User: The target is a GYD domain-containing protein from Alphaproteobacteria.

Target sequence: MAIYCIKIKYTKEAIKGMMEEGIDRADAMRSLSKALGGKLLAFYGMVGQHYHVMAISEVPEYANLSAGIVTAMMANTLEDYKVIPLYESSDITKVSAMYKEVMSSYKRPGKLIS

Starting antibody Fv, with heavy (HC) and light (LC) chains each numbered sequentially: VH: QVQLQESGPGLVKPSETLSLTCTVSGFSMSEFDWHWVRQAPGKGLEWLGVINPLGKTYYNTPFTSRLTISVDTSKNQFSLKLSSVTAADTAVYYCARAFWSLFHHWGQGTLVTVSS VL: EIVLTQSPDFQSVTPKEKVTITCRASQSIEEELHWYQQKPDQSPKLLIKHASTLYSGIPSRFSGSGSGTDFTLTINSLEAEDAATYYCQQDGNYEATFGQGTKLEIK

Backbone model:
Amino acid sequence: MAIYCIKIKYTKEAIKGMMEEGIDRADAMRSLSKALGGKLLAFYGMVGQHYHVMAISEVPEYANLSAGIVTAMMANTLEDYKVIPLYESSDITKVSAMYKEVMSSYKRPGKLIS
Amino acid sequence: QVQLQESGPGLVKPSETLSLTCTVSGFSMSEFDWHWVRQAPGKGLEWLGVINPLGKTYYNTPFTSRLTISVDTSKNQFSLKLSSVTAADTAVYYCARAFWSLFHHWGQGTLVTVSS
Amino acid sequence: EIVLTQSPDFQSVTPKEKVTITCRASQSIEEELHWYQQKPDQSPKLLIKHASTLYSGIPSRFSGSGSGTDFTLTINSLEAEDAATYYCQQDGNYEATFGQGTKLEIK
């Protein structure tokens, strides 16, 4: 399972529908996450930001997330979006181990000398 | 405001097919899951099945051989057909709108009696 | 198949009392449990979503709790209009399962 943060800017049409319905959009996102084989972990509105909401979902792989984005795009609900891959903070131990394995293999660009 | 209204015959003969239509007004069907739930007189709620806007269905196991749910998004309607009915199928039939199976809107229900 | 068992089946209650209804799932459903109220000759009405979240417009005397297999609906100070049948329902892979219902009557 992979974890993503998705930031969403809704179309004006979608916002109008949301105000008329008065339904918590987290429930819709949760339904979509389940349909994609995953789980909604968090959903929040953002104040004073270009994006209106952010969601954190886990899905089997990026393709599953992409299908959800396409679905929302085809429904004309997305004006803009941003996908941010996430990792568990405990995964830093894997990052550290890999760094130690490869740190001498990176050849930095040459230093210029006058 | 979204509204759901069940319609169809209130009386069906044994061995025939029960057929109901739910008409949705106020909002498009394309963002929701559409369910049928029934309640026999004096009994509890029984989930029958669901259809999503793309036509994919899931049926409660006892009904898989008899139940067909269909959708017509151009008419904002979805339908129930239950074949080979018996007196045990006498119930109030509800259509419902959901995110997954969180039922936030229900129709008024329509009584269907199976009798000779 | 997930089976939901409610307790009690029936309870005669006095106004202003605290009422507790339980729902037990045959296997863990995490927080995927919802509560509905159904008054005579009416459609069900959503009260509590995801075990503990009060649905919009529902009075604060209603509350829900639980996770896993054991769930509780509480009415803190019963009012006469709360006489109804209450159902729990699990929200799995599209399949919905309802408890058998708990009928509350006013003494």
């Amino acid at each position: 399972m992979a974890i993503y943060c998705i930031k969403i800017k809704y179309t004006k049409e979608a916002i109008k529908g949301m105000m008329e319905e008065g339904i918590d959009r987290a429930d819709a996102m949760r339904s979509l996450s389940k349909a994609l084989g995953g789980k909604l972990l968090a959903f929040y509105g953002m104040v004073g930001q270009h994006y209106h909401v952010m969601a954190i979902s886990e899905v089997p792989e990026y393709a599953n997330l992409s299908a959800g984005i396409v679905t929302a795009m085809m429904a004309n609900t997305l004006e803009d979006y941003k996908v941010i891959p996430l990792y568990e903070s405990s995964d830093i131990t894997k990052v550290s181990a890999m760094y130690k394995e490869v740190m001498s293999s990176y050849k930095r660009p040459g230093k210029l000398i006058s | 405001q979204v509204q759901l209204q069940e319609s169809g015959p209130g009386l069906v003969k044994p061995s025939e097919t029960l057929s109901l239509t739910c008409t949705v007004s106020g909002f498009s069907m394309s963002e929701f899951d559409w369910h049928w739930v029934r309640q026999a007189p004096g009994k509890g709620l029984e989930w029958l099945g669901v259809i999503n806007p793309l036509g994919k269905t899931y049926y409660n196991t006892p009904f898989t051989s008899r139940l067909t749910i269909s959708v017509d998004t151009s008419k904002n309607q979805f339908s129930l057909k239950l074949s080979s009915v018996t007196a045990a199928d006498t119930a109030v039939y509800y259509c419902a709108r959901a995110f997954w199976s969180l039922f936030h809107h229900w129709g008024q229900g329509t009584l269907v009696t199976v009798s000779s | 198949e997930i089976v939901l068992t409610q307790s009690p089946d029936f309870q005669s209650v006095t106004p202003k009392e605290k009422v507790t209804i339980t729902c037990r799932a045959s296997q863990s459903i995490e927080e995927e449990l919802h509560w509905y109220q159904q008054k005579p000759d009416q459609s069900p009405k959503l009260l509590i979503k995801h075990a503990s979240t009060l649905y919009s417009g529902i009075p604060s005397r209603f509350s829900g709790s639980g996770s896993g297999t054991d769930f509780t609906l509480t009415i803190n100070s019963l009012e006469a209009e709360d006489a109804a049948t209450y159902y729990c329902q699990q929200d799995g892979n599209y399949e919905a399962t309802f408890g058998q219902g708990t009928k509350l009557e006013i003494k």

Advisor: Every structure and change in binding here is a computational prediction, not a measurement.

User: What do HC p.Trp100Phe and LC p.Glu32Lys do together?

Advisor: Computed binding goes down. The pair shrinks an aromatic side chain in CDR-H3 and reverses a charge in CDR-L1. Neither the start nor this variant has a reliable placement on the target, so contacts cannot explain the result.

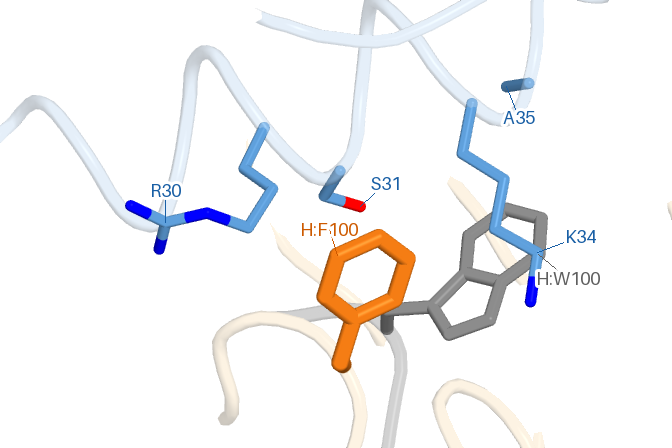
HC p.Trp100Phe near target Arg30, Ser31, Lys34 and Ala35, with the old side chain gray, the new one orange and target residues blue. Dashes in these pictures mark polar contacts in a single prediction; some don't hold up in repeat predictions, and the text doesn't count them.

User: What about HC p.Phe99Arg?

Advisor: It is predicted to weaken binding. A hydrophobic ring in CDR-H3 gives way to a flexible, positively charged side chain. Losing the ring may matter, but the docking is uncertain before and after.

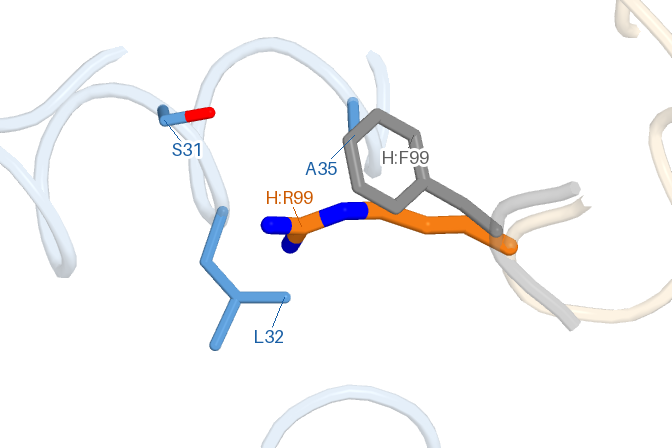
HC p.Phe99Arg with target Ser31, Leu32 and Ala35, the old binder overlaid on the new pose.

User: And HC p.Phe99Asp with LC p.Glu32Asn?

Advisor: The modelled interface deteriorates. The same ring becomes a short acidic side chain while CDR-L1 loses a negative charge. The pose stays unresolved, and the two effects cannot be separated.

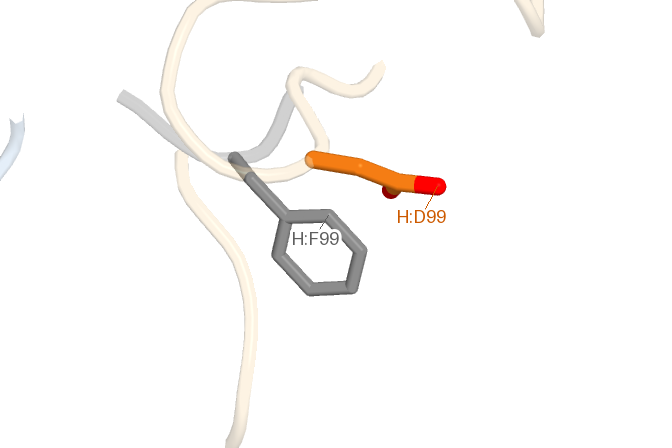
HC p.Phe99Asp, the old binder overlaid on the new pose, with no target residue close enough to draw.

User: How does HC p.Glu31Met with LC p.Lys49Arg fare?

Advisor: This pair is predicted to diminish binding. It removes a carboxylate from CDR-H1 and enlarges a basic residue in the LC framework. There are no dependable contacts to interpret.

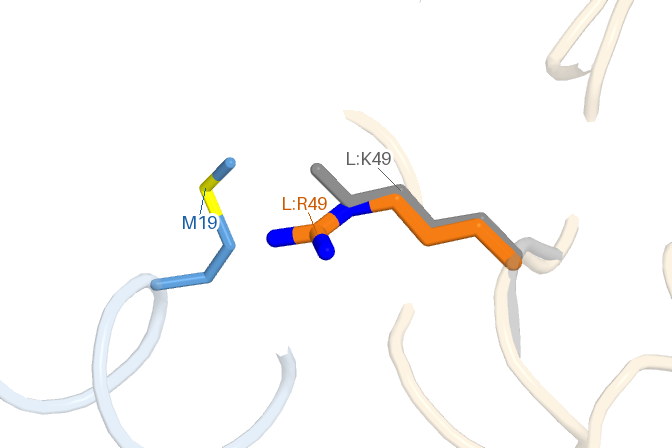
LC p.Lys49Arg with target Met19, the old binder overlaid on the new pose.

User: What happens with HC p.Phe27Tyr and LC p.Asp91Glu?

Advisor: Computed binding falls. Both mutations are conservative, adding a hydroxyl in CDR-H1 and a methylene in CDR-L3, and the antibody's position remains too uncertain to suggest a cause.

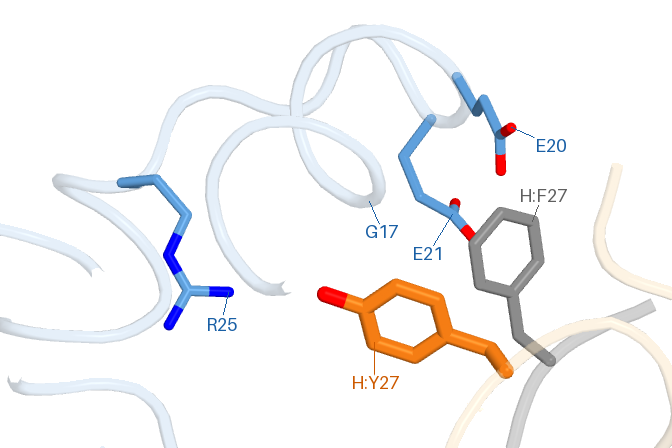
HC p.Phe27Tyr with target Gly17, Glu20, Glu21 and Arg25.

User: And LC p.Lys49Arg alone?

Advisor: By itself it is predicted to weaken binding. The positive charge stays, so lysine's slimmer tip may suit this framework position better, a tentative inference without a settled pose.

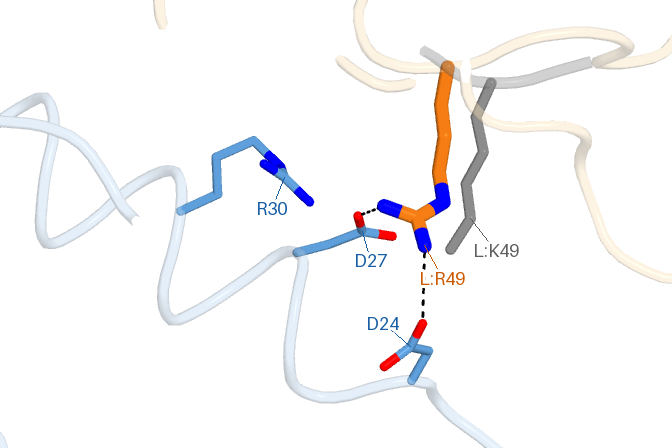
LC p.Lys49Arg with target Asp24, Asp27 and Arg30.

User: What does HC p.Phe27Met do?

Advisor: The modelled interface deteriorates. Methionine keeps this CDR-H1 position hydrophobic but replaces a rigid ring with a flexible chain. No trustworthy contacts show why that matters.

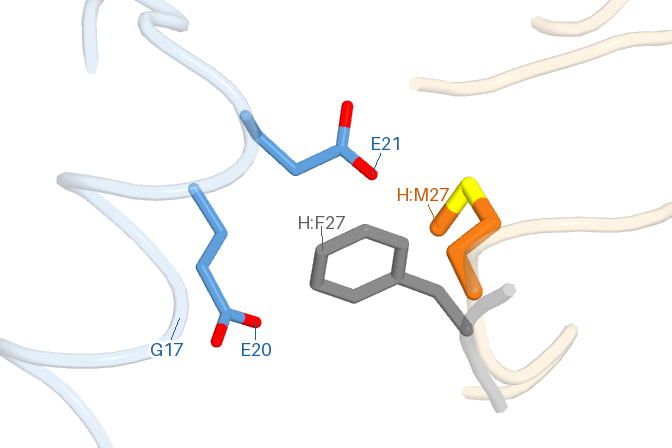
HC p.Phe27Met with target Gly17, Glu20 and Glu21.

User: How about HC p.Leu102Gln with LC p.His50Tyr?

Advisor: Computed binding goes down. CDR-H3 becomes more polar and CDR-L2 takes a larger ring. The complex is still poorly defined, and neither mutation can be singled out.

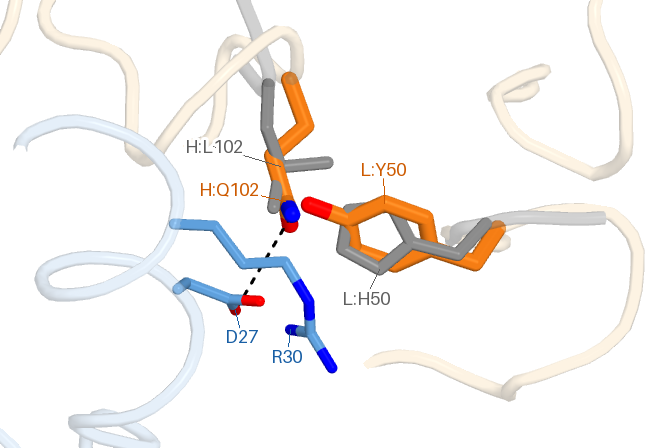
LC p.His50Tyr and HC p.Leu102Gln with target Asp27 and Arg30.

User: What is the effect of HC p.Asp33Leu?

Advisor: It is predicted to diminish binding, leaving the start as the incumbent. Leucine removes this CDR-H1 side chain's charge and its ability to form hydrogen bonds, though the uncertain docking identifies no lost partner.

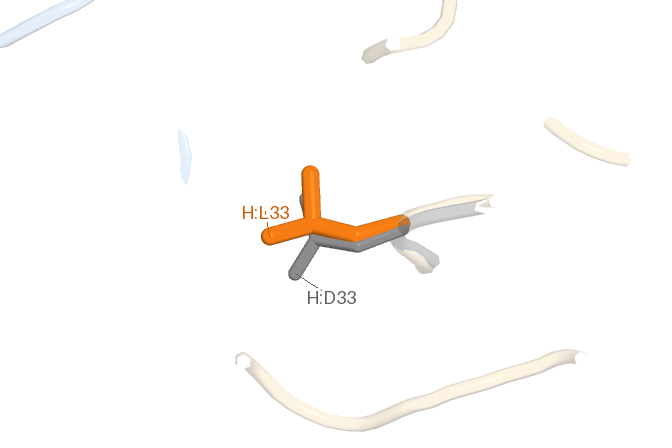
HC p.Asp33Leu, the old binder overlaid on the new pose, with no target residue within drawing range.

User: And HC p.Pro53Leu?

Advisor: Computed binding goes up sharply, and this variant becomes the incumbent. The antibody now adopts a well-defined pose, with HC Leu53 in CDR-H2 resting against the target's helical residues Leu32 and Thr71. Leucine probably reaches a nonpolar patch that compact proline cannot fill. Releasing proline's backbone constraint may also help the loop settle.

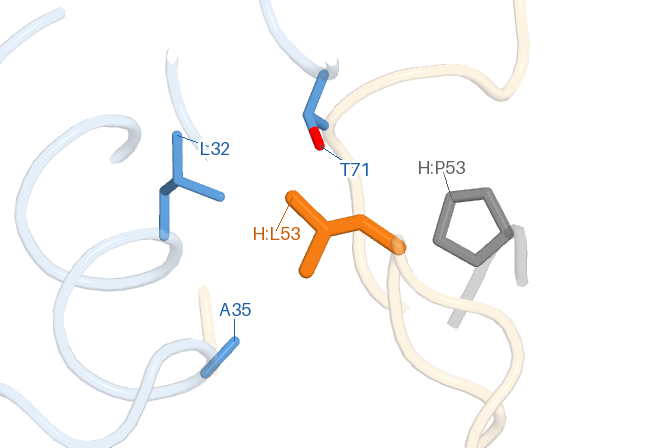
HC p.Pro53Leu with target Leu32, Ala35 and Thr71, the old binder overlaid on the new pose.

User: What about its neighbor, HC p.Asn52Leu?

Advisor: The modelled interface deteriorates severely. HC Asn52 only grazes target Ala35 in the incumbent, yet with leucine there the antibody has no reliable placement. So light a contact hardly explains the drop. Perhaps asparagine's polar amide supports the shape of CDR-H2.

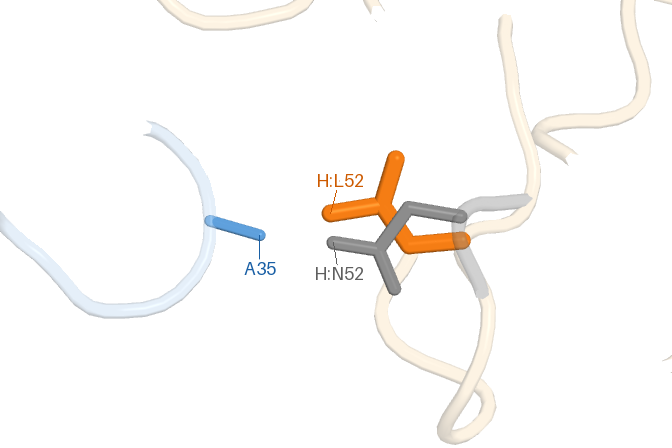
HC p.Asn52Leu with target Ala35, the variant overlaid on the earlier design's pose.

User: How do HC p.Ser30Phe and HC p.Leu54Ile fare together?

Advisor: They are predicted to weaken binding. In CDR-H1, phenylalanine touches target Ala75 just as serine does, finding no new partner despite its bulk. In CDR-H2, HC Leu54 lies against target Ala35 and Thr71, whereas isoleucine keeps no consistent contact. Branching nearer the backbone may spoil that fit, although either mutation could be responsible.

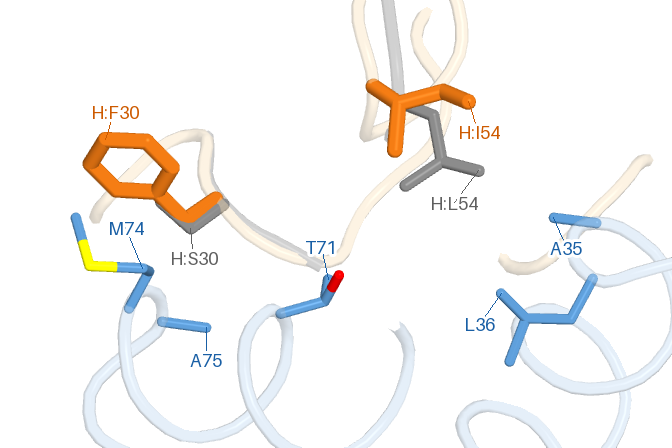
HC p.Ser30Phe and HC p.Leu54Ile with target Ala35, Leu36, Thr71, Met74 and Ala75.

User: What about LC p.His50Arg with LC p.Gly92Leu?

Advisor: The pair is predicted to boost binding, and both mutations join the incumbent. LC His50 in CDR-L2 forms hydrogen bonds with target Asp27 and Arg30 and leans against the latter. Arginine keeps the packing but loses those bonds and brings its positive charge close to that of target Arg30. LC position 92, in CDR-L3, has no lasting target contact either way.

Elsewhere, HC Leu54, Trp100 and Leu102 lose their packing against target Ala35, Ser31 and Asp27, respectively. These contacts do not explain the gain, and neither mutation can take the credit alone.

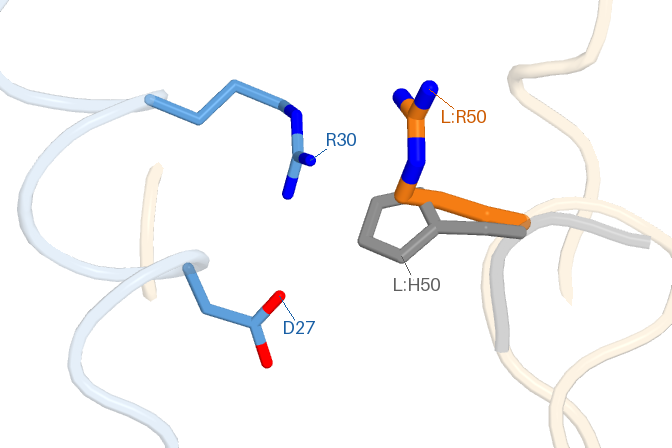
LC p.His50Arg with target Asp27 and Arg30.

User: What does HC p.Arg97Tyr do?

Advisor: Computed binding goes down steeply. HC Arg97 in CDR-H3 forms a salt bridge with target Glu21, which neutral tyrosine cannot reproduce, and the pose becomes uncertain. That charge pair plausibly helps anchor the antibody.

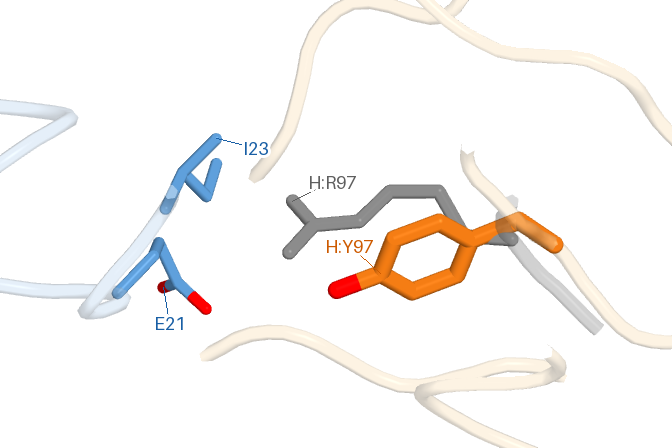
HC p.Arg97Tyr with target Glu21 and Ile23.

User: And HC p.Glu31Tyr with HC p.Arg97His?

Advisor: Together they are predicted to diminish binding greatly. The incumbent has salt bridges from HC Glu31 to target Arg25 and from HC Arg97 to target Glu21. Tyrosine and mostly neutral histidine are poor substitutes for those charges, and no clear pose remains. This fits a need for arginine at HC 97, while the separate cost at HC 31 is unknown.

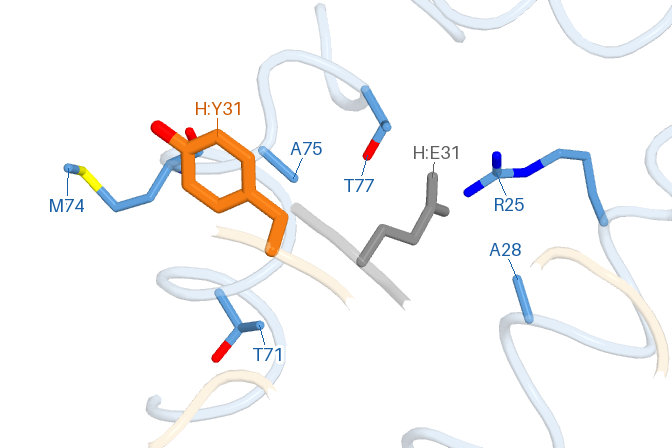
HC p.Glu31Tyr with target Arg25, Ala28, Thr71, Met74, Ala75 and Thr77, the variant overlaid on the earlier design's pose.

User: How does HC p.Phe99Met compare?

Advisor: The modelled interface deteriorates sharply. HC Phe99 spreads across target Ile23, Asp27, Ala28 and Ser31, while methionine retains only Asp27 and Ala28. HC Ser30 also parts from target Ala75, and HC Phe32 from target Ile23. Packing returns between HC Leu54 and target Ala35 and between HC Trp100 and target Ser31, but evidently does not compensate.

A broad, rigid ring seems to suit this surface better than a flexible hydrophobic chain. The earlier arginine and aspartate variants, though less informative, fit a preference for the ring.

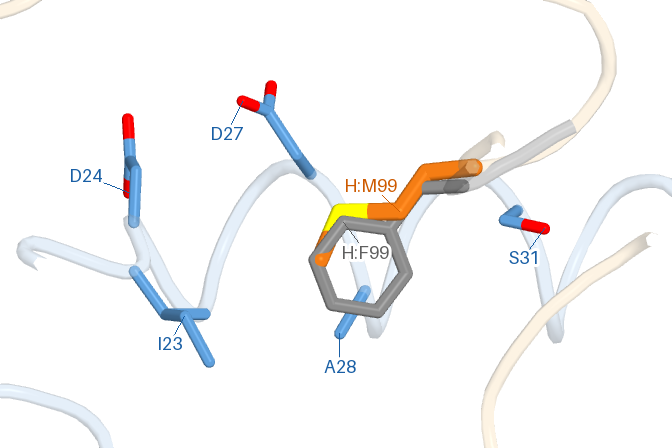
HC p.Phe99Met with target Ile23, Asp24, Asp27, Ala28 and Ser31.

User: What happens with HC p.Trp34Phe?

Advisor: The modelled interface improves, and the mutation is carried forward. Neither ring at this CDR-H1 position makes a persistent target contact, but HC Trp100 regains its packing against target Ser31. The effect is probably indirect, with the smaller ring perhaps letting neighboring loops adjust.

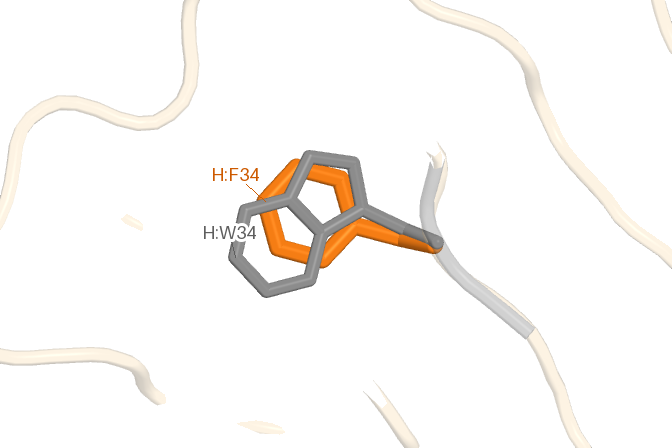
HC p.Trp34Phe, with no target residue near enough to show.

User: Which design ranks best overall?

Advisor: The variant carrying HC p.Trp34Phe, HC p.Pro53Leu, LC p.His50Arg and LC p.Gly92Leu. Its computed binding is far above the start's, and its interface is confidently predicted.

Its sequence: VH: QVQLQESGPGLVKPSETLSLTCTVSGFSMSEFDFHWVRQAPGKGLEWLGVINLLGKTYYNTPFTSRLTISVDTSKNQFSLKLSSVTAADTAVYYCARAFWSLFHHWGQGTLVTVSS VL: EIVLTQSPDFQSVTPKEKVTITCRASQSIEEELHWYQQKPDQSPKLLIKRASTLYSGIPSRFSGSGSGTDFTLTINSLEAEDAATYYCQQDLNYEATFGQGTKLEIK

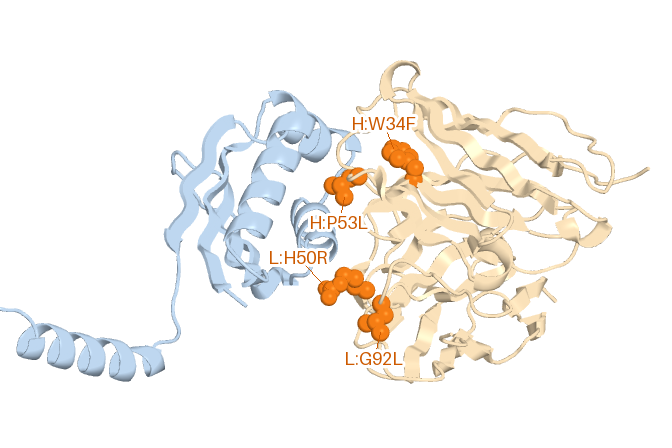
The whole final complex, with the target pale blue, the binder pale orange and side chains that differ from the start as orange spheres.

User: What does this target want from a binder?

Advisor: The predictions favor hydrophobic packing on a mostly helical surface. Leucines at HC 53 and 54 meet target Thr71, and HC p.Pro53Leu gives the largest modelled gain. CDR-H3 supplies aromatic rings: HC Phe99 covers target Ile23, Asp27 and Ala28, while HC Trp100 lies over target Ser31, Lys34 and Ala35, with a backbone hydrogen bond to that serine. At the edges, HC Val2, Ser30 and Phe32 touch target Glu21, Ala75 and Ile23, respectively.

They also favor complementary polar groups around this packing. HC Arg97 pairs with target Glu21, HC Glu31 with target Arg25, and LC Lys49 with target Asp24 and Asp27, while HC Asp33 forms a hydrogen bond with target Ser31. HC Phe34 appears to help indirectly, and LC Arg50 and Leu92 are supported only as a pair.

The changes to avoid most, by these predictions, are removing the ring at HC 99, replacing arginine at HC 97 and putting leucine at HC 52. Even arginine for lysine at LC 49 is disfavored in the starting design, suggesting that shape matters alongside charge.